Mutating a nanobody against a bacterial DUF433 protein

A lone tryptophan, the only one in this bacterial DUF433 domain-containing protein, sits on a helix amid hydrophobic, acidic and basic side chains. That surface is the target site for a 125-residue nanobody.

Target sequence: MSDRNIITIEPDKRAGKPCIRQMRITVYDVLAWLAAGMSHAEIVDDFPELTETDIRACLEFAADRNIL

Starting nanobody: QVQLQESGGGLVQAGGSLRLSCTTSGFTSDDNTMSWFRQAPGEEREFVGAIGPGIDRIDYADSVEGRFTISRDNAKNTFYLQMNSLKTEDTAVYYCARSEGISPRLPNEDFYDVWGQGTQVTVSS

Predicted complex (target, then binder):
Amino acid sequence: MSDRNIITIEPDKRAGKPCIRQMRITVYDVLAWLAAGMSHAEIVDDFPELTETDIRACLEFAADRNIL
Amino acid sequence: QVQLQESGGGLVQAGGSLRLSCTTSGFTSDDNTMSWFRQAPGEEREFVGAIGPGIDRIDYADSVEGRFTISRDNAKNTFYLQMNSLKTEDTAVYYCARSEGISPRLPNEDFYDVWGQGTQVTVSS
Repeated sequence: MSDRNIITIEPDKRAGKPCIRQMRITVYDVLAWLAAGMSHAEIVDDFPELTETDIRACLEFAADRNIL
Repeated sequence: QVQLQESGGGLVQAGGSLRLSCTTSGFTSDDNTMSWFRQAPGEEREFVGAIGPGIDRIDYADSVEGRFTISRDNAKNTFYLQMNSLKTEDTAVYYCARSEGISPRLPNEDFYDVWGQGTQVTVSS
């Protein structure tokens, strides 16, 4: 599953925003890059520690919060 | 309301050092990218360096790398620029700026939405 604790929430990290694994990159950072027109490949080139699975987990997290 | 206030500018001889401070209010600095830019008279604003949220994304312009150090004290809501080995070409008004989040486009001034008023640094020969 793409959501095997990839997204973490810690109250003293990025003001409690959802982050990727142990990183300080938030779901919202990734969404903003995509909205600015970056492709998944460009994102991984700039942030090699990220994977396609990580980017997809961010999208799934955002989509799930809209369904409730 | 979000505000930035620079301080620590002044006159210094070439080879000297200065430390600029940027006091922040209205946001938490560990959730923001903070940057220094500078502008000499008649020139466009130039990126100096930036520090991303938390710890590990620090970027410097080539012209200052090795001489300038950016740091942050989240407990004091203060963002610093330590300038060593100053040269006359470092003379400029220095601005701090902030943006929410992390971006691969740190040198682009359009990324930053809040700016300070600037502090003058003058390096004499």

Nothing here is measured: all structures and effects on binding are computed predictions. Each trial mutates the parent, meaning the best nanobody so far. Numbering runs sequentially along each chain and follows no antibody scheme.

Trial 1. D30->E in CDR1, R57->F in CDR2, and G101->N and S103->K in CDR3 enter a starting design with no reliably modelled contacts. Swapping them in is predicted to leave a weaker binder. The variant cannot be placed confidently either, so no contact explains the loss, and the start remains the parent.

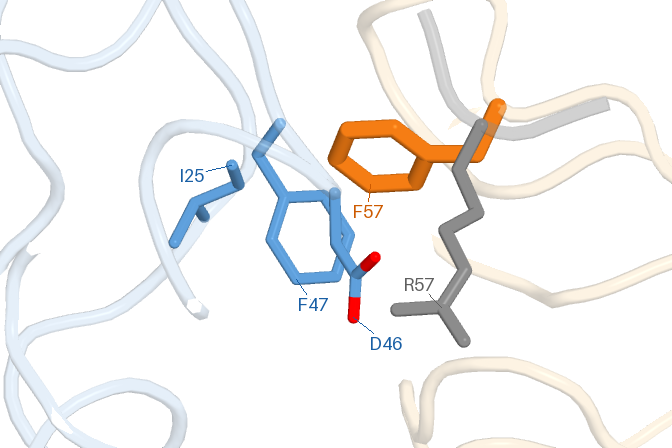
R57->F near target I25, D46 and F47, with the old binder laid onto the new pose, the old side chain gray, the new one orange and target residues blue. These views use one predicted model apiece and draw its polar contacts as dashes; the description keeps to bonds found in a majority of the models.

Trial 2. G101->L puts a hydrophobic side chain at a CDR3 position with no established contacts. Its predicted effect on binding is favorable, and it is carried forward. The nanobody now settles onto the target, with L101 against target Y28 and D29. Leucine probably supplies surface to bury while restraining a loop that glycine leaves flexible.

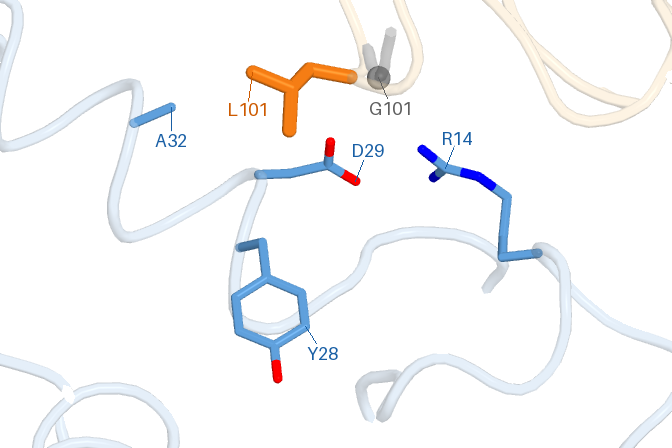
G101->L beside target R14, Y28, D29 and A32.

Trial 3. G54->A in CDR2 joins I102->V, L106->T and N108->R in CDR3. In the parent, G54 grazes target R24, while L106 and N108 have no stable partners. I102 lies against target I25, D29, W33 and F47, its backbone hydrogen-bonded to D29 and W33. The resulting binder is predicted to grip far more firmly and becomes the parent. V102 keeps those contacts except I25, A54 still grazes R24, T106 brushes target D46, and R108 rests on target A36 and bonds to its backbone. Elsewhere, binder D31 and P53 gain hydrogen bonds to target A15 and R24 respectively, and binder F111 meets target W33. Binder R57 loses its salt bridge to target D46, and L101 leaves target D29. The interface seems to reseat, and no single mutation can take the credit.

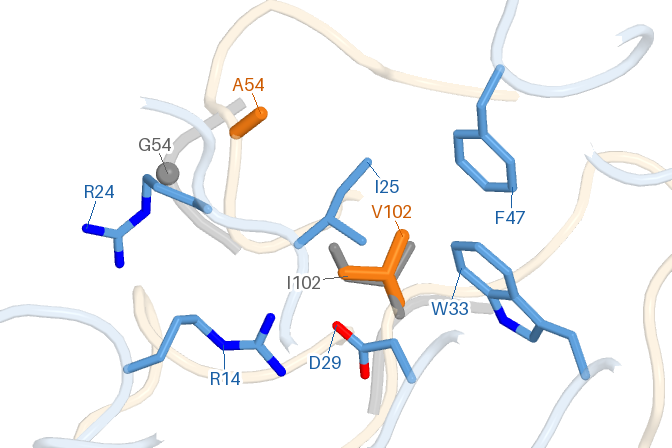
I102->V and G54->A with target R14, R24, I25, D29, W33 and F47.

Trial 4. V102->R replaces the valine nestled against target D29, W33 and F47. The swap is expected to leave a much weaker binder, and it is dropped. No dependable binding arrangement remains. Despite the nearby aspartate, a long, charged side chain probably fits poorly beside the aromatic rings.

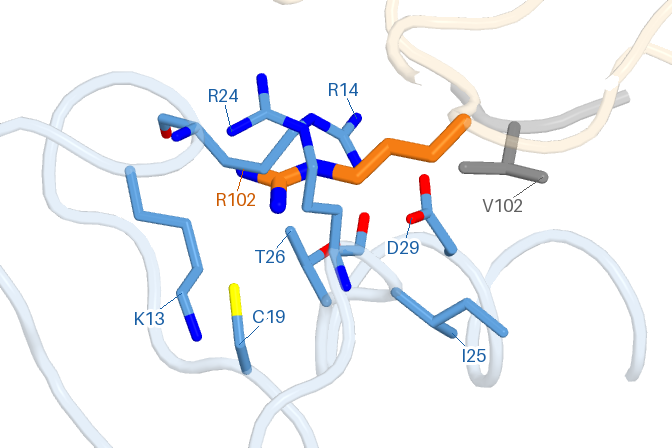
V102->R laid onto the parent's pose, near target R14, R24, I25 and D29.

Trial 5. E109->L removes a negative charge from a CDR3 position without a lasting target contact. The computed effect on binding is favorable, and this variant becomes the parent. L109 has no lasting contact either, so the interface does not explain the gain.

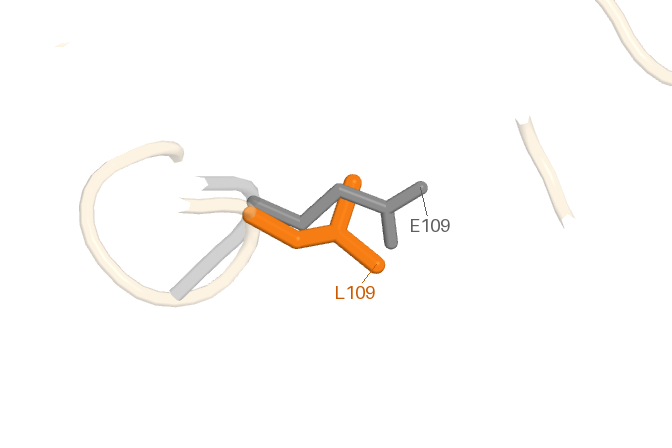
E109->L, with no target residue close enough to draw.

Trial 6. N32->Y enlarges a CDR1 residue that has no steady partner on the target. It yields a binder predicted to grip less firmly than the parent, so N32 stays. The tyrosine finds no partner, and binder F111 loses its packing against target A32, suggesting an indirect disturbance.

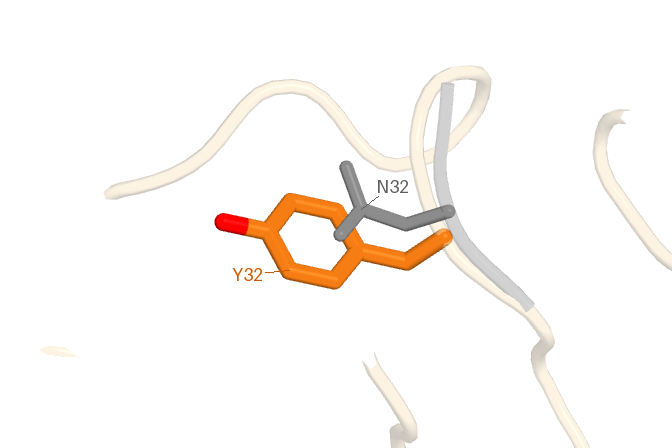
N32->Y, with no target residue within drawing distance.

Trial 7. S103->T adds a methyl group to a CDR3 serine that only brushes target F47. Swapping it in gives a weaker binder in the prediction, and serine is retained. T103 skims target W33 and F47, while hydrogen bonds from binder D30 to target R24 and from binder D31 to the target R14 backbone disappear. Extra bulk here may shift how CDR1 sits.

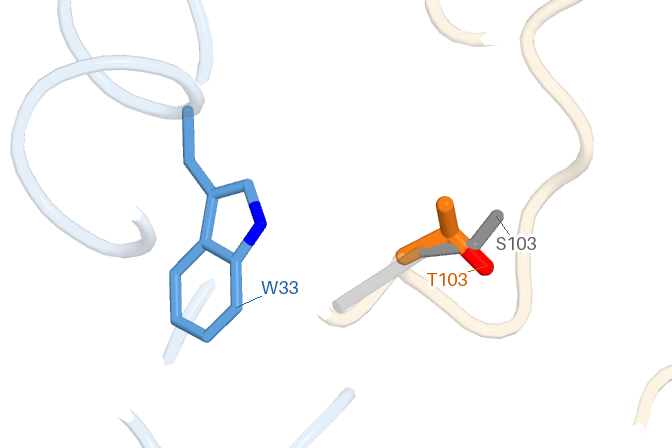
S103->T beside target W33.

Trial 8. D110->G removes a CDR3 side chain that makes no persistent target contact. The modelled effect on binding is unfavorable, and the parent stands. G110 stays out of contact. Binder I55 gains packing with target F47, but binder D30 and D31 lose hydrogen bonds to target R24 and R14. Glycine may loosen the loop's shape.

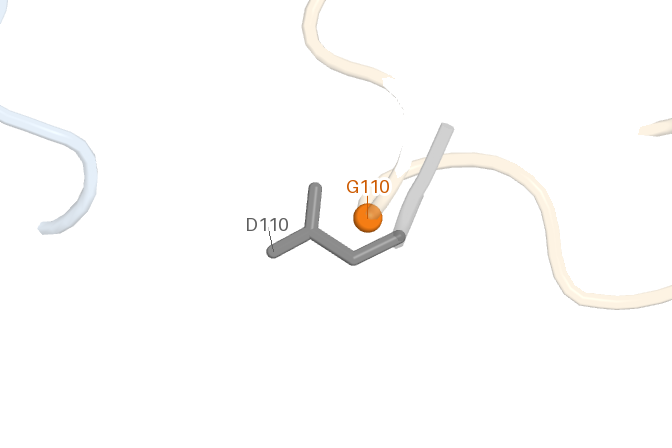
D110->G, with no target residue near enough to show.

Trial 9. P53->W and R57->F in CDR2 accompany P104->G and F111->W in CDR3. In the parent, P53 contacts target R14 and R24, R57 meets target D46 and F47, P104 rests on target M38, and F111 covers target A32, W33 and A36. The variant is predicted to grip far less firmly and is discarded. W53 and F57 disengage, G104 only grazes target D46 and F47, and W111 misses target A32. Binder D31 gains a salt bridge to target R14, but binder D30, D31 and R105 lose backbone hydrogen bonds. Both added bulk and lost proline rigidity could contribute.

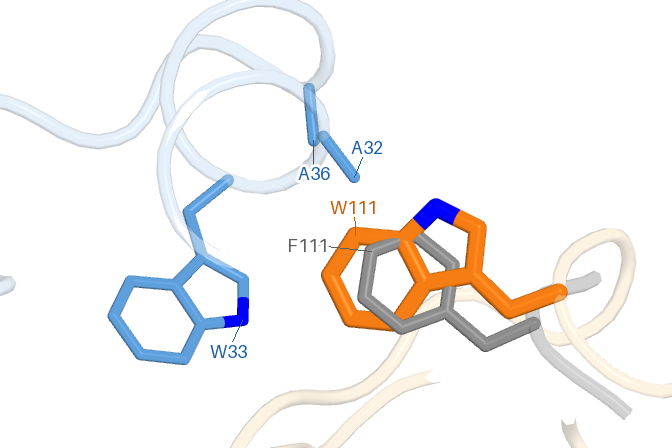
F111->W against target A32, W33 and A36.

Trial 10. S103->F puts an aromatic ring where serine lightly touches target F47. The exchange is predicted to weaken binding greatly, so it is not kept. The nanobody no longer has a trustworthy placement. Aromatic rings often pack well together, but this position apparently cannot accommodate the bulk.

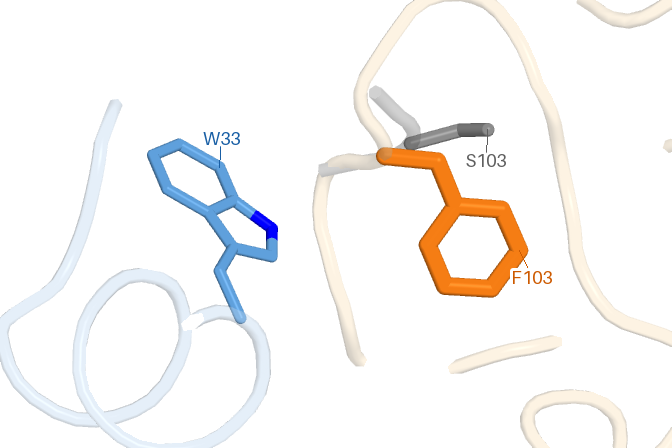
S103->F near target W33.

Trial 11. D31->G, P53->D, V102->I and R105->W span all three CDRs. D31 hydrogen-bonds to target R14 and A15 and forms a salt bridge with target R24, and P53 contacts the same arginines. V102 sits against target D29, W33 and F47, and R105 holds target D46. The predicted effect is strongly unfavorable, leaving the parent unchanged. No reliable complex emerges. Losing the D31 carboxylate is one plausible cause, but the mutations cannot be separated.

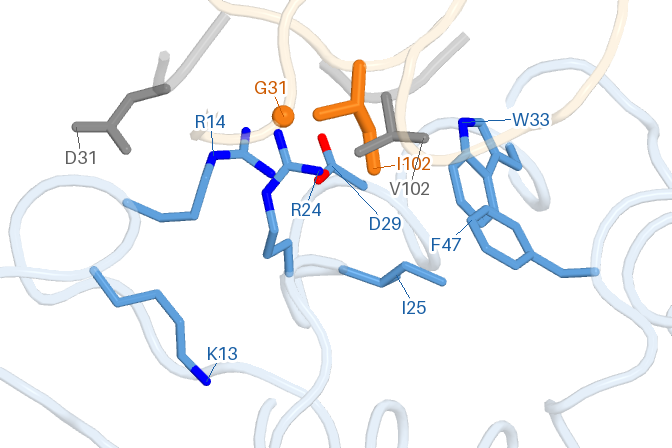
V102->I and D31->G among target R14, R24, D29, W33 and F47.

Trial 12. S103->R trades the serine at the edge of target F47 for a long, positive side chain. It yields a much looser predicted grip and is set aside. R103 still only brushes F47, while binder D30 and D31 lose hydrogen bonds to target R24 and R14. Size again seems to unsettle CDR1.

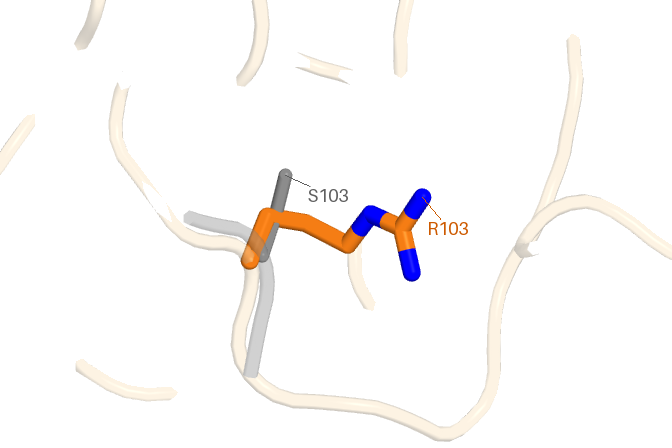
S103->R, with no target residue in drawing range.

Trial 13. S103->Y offers a hydroxyl-bearing ring in place of that same serine beside target F47. Swapping it in is expected to leave a far weaker binder, so S103 remains. Y103 merely grazes F47. Binder D31 exchanges its hydrogen bonds with target R14 for a salt bridge, and target D46 gains packing from binder P104 but loses its bond to binder R57. The ring probably forces a poorer fit.

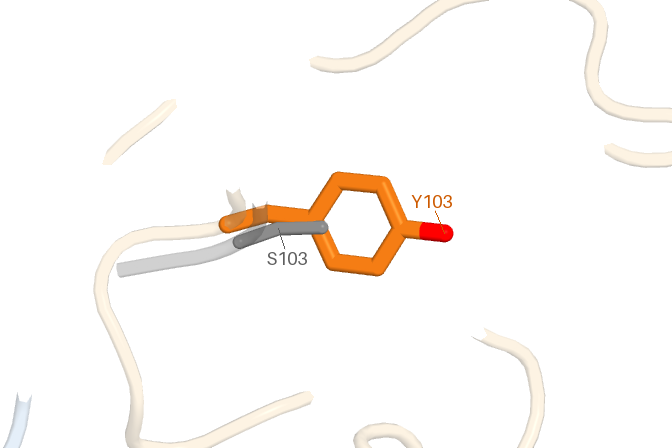
S103->Y, with no target residue close enough to appear.

Trial 14. T106->H alters a CDR3 residue in glancing contact with target D46. Its computed effect on binding is strongly unfavorable, and threonine stays. H106 touches D46 just as lightly, but binder D30 and D31 lose hydrogen bonds to target R24 and R14. The cost therefore seems to fall on another loop.

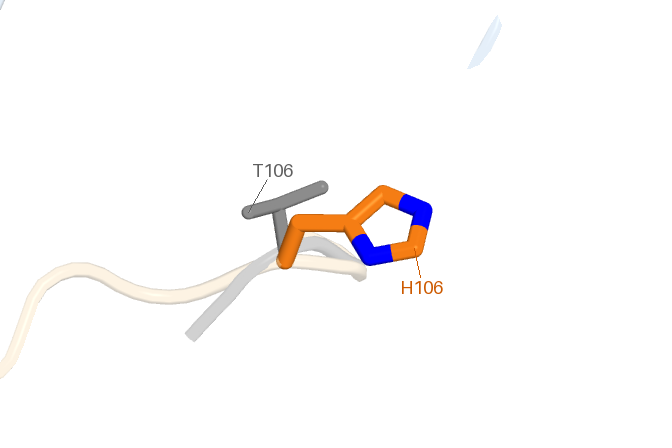
T106->H, with no target residue near enough to draw.

Trial 15. D31->W, R57->M, R105->K and R108->F replace residues that engage, respectively, the target's R14, A15 and R24 cluster, its D46 and F47, its D46, and its A36. This binder is predicted to grip far less firmly and is dropped. W31 lies against target K13, R14 and R24 without the polar bonds, and M57 moves to target I25. K105 preserves the D46 contacts, while F108 keeps the A36 packing but not the hydrogen bond. Binder L101 regains target D29, and binder D30 lets go of target R24. Packing apparently fails to repay the lost polar interactions.

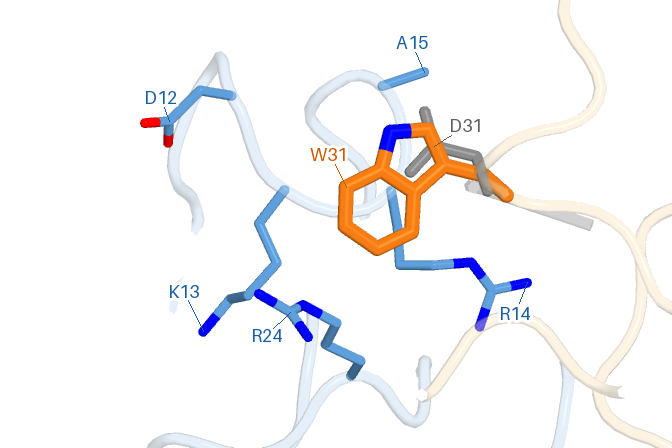
D31->W with target D12, K13, R14, A15 and R24.

Trial 16. D31->L changes only the CDR1 aspartate that bonds to target R14, A15 and R24. The swap leaves a much weaker predicted binder, so D31 is retained. L31 makes no stable contact, and neighboring D30 loses its backbone bond to target R24. Leucine resembles aspartate in shape, which suggests that charge and hydrogen bonding are what matter here.

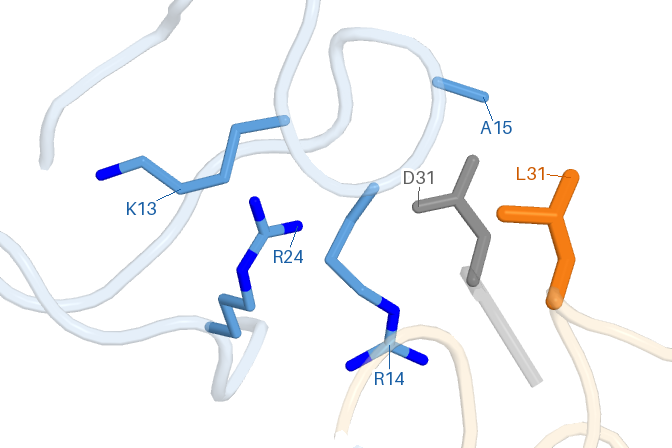
D31->L near target K13, R14, A15 and R24.

Trial 17. N32->Y, D56->G, S103->V and F111->E arrive together. N32 and D56 lack steady contacts, S103 skims target F47, and F111 covers target A32, W33 and A36. The modelled effect is strongly unfavorable, and none is carried forward. Y32 and G56 stay unengaged, V103 still skims F47, and E111 leaves the helix, although binder R57 gains a salt bridge to target D46. A carboxylate likely suits that nonpolar helix face poorly, but the other mutations may share the blame.

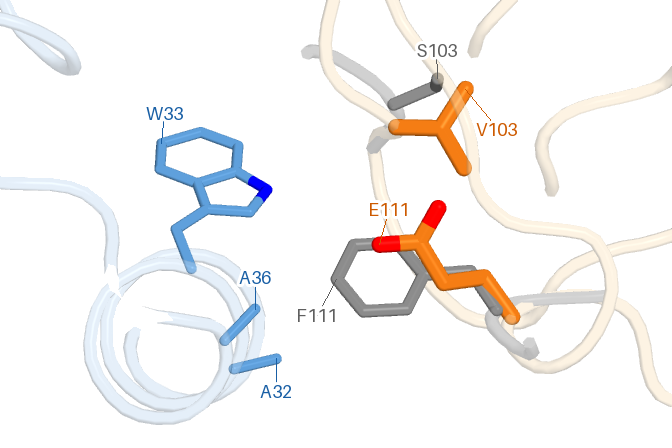
F111->E and S103->V with target A32, W33 and A36.

Trial 18. D56->R reverses the charge of a CDR2 residue with no lasting target contact. It yields a binder predicted to grip about as firmly as the parent, which is kept. R56 also finds no steady partner, so charge here probably matters little.

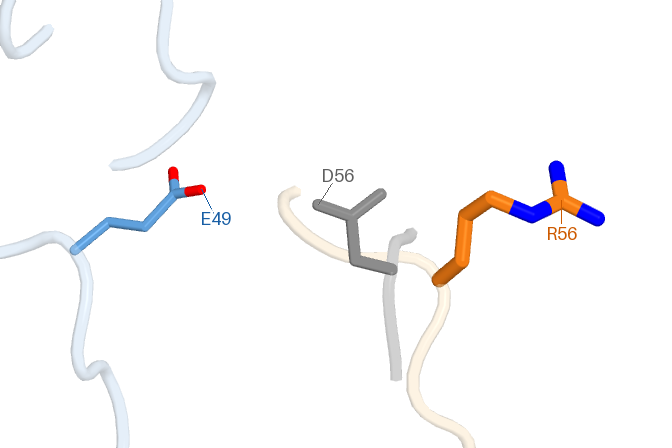
D56->R near target E49.

Trial 19. R105->Y replaces a CDR3 arginine that lies against target D46 and bonds to it through the binder backbone. Swapping in tyrosine is predicted to leave a far weaker binder, so arginine stays. The backbone bond survives, but the D46 packing goes, as does that of binder F111 on target A32. A flexible, positive side chain probably suits this acidic spot better than a ring.

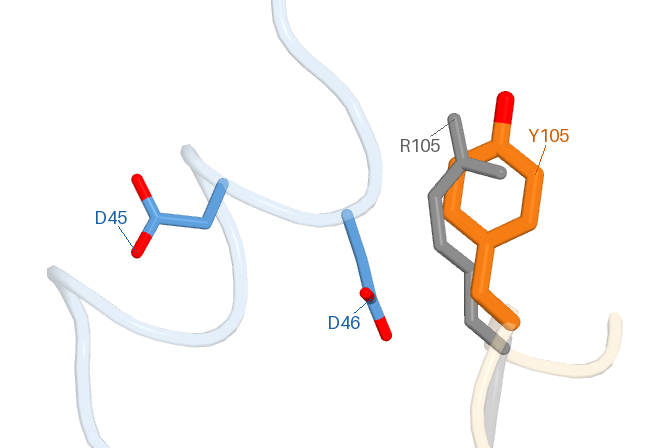
R105->Y beside target D45 and D46.

The best design is the parent established in trial 5, carrying G54->A, G101->L, I102->V, L106->T, N108->R and E109->L. It is predicted to bind far better than the start, with a confidently modelled interface.

Final nanobody: QVQLQESGGGLVQAGGSLRLSCTTSGFTSDDNTMSWFRQAPGEEREFVGAIGPAIDRIDYADSVEGRFTISRDNAKNTFYLQMNSLKTEDTAVYYCARSELVSPRTPRLDFYDVWGQGTQVTVSS

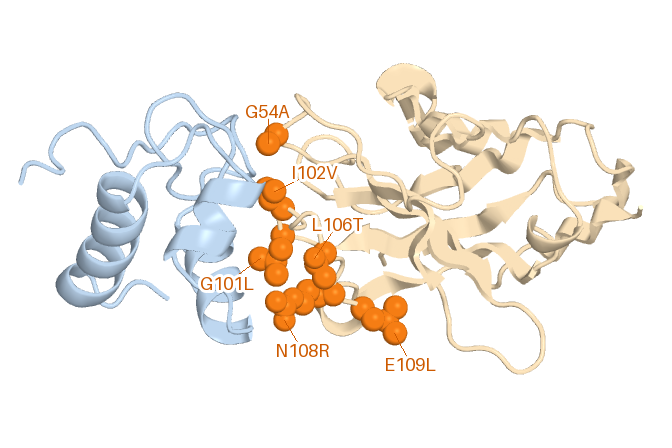
The whole final complex, with the target pale blue, the binder pale orange and side chains that differ from the start as orange spheres.

The predictions favor a hydrophobic center with polar anchors around it. In CDR3, aliphatic L101 and V102 and aromatic F111 cover the target helix around A32 and W33, with the V102 backbone bonded to target D29 and W33. Binder P104 rests on target M38, and R108 reaches the backbone of target A36. The target's basic R14 and R24 patch favors aspartate at binder position 31, supported by backbone bonds from binder D30, P53 and E100. Around target D46, the favored design has arginines at binder positions 57 and 105.

The predictions also prefer serine at binder position 103, threonine over histidine at 106 and, for unclear reasons, leucine over glutamate at 109. They argue against arginine at 102, anything bulkier than serine at 103, a hydrophobic residue at 31, tyrosine at 32 or 105, and glycine at 110. They also warn against CDR3 mutations that cost CDR1 its hydrogen bonds, even at positions that scarcely meet the target.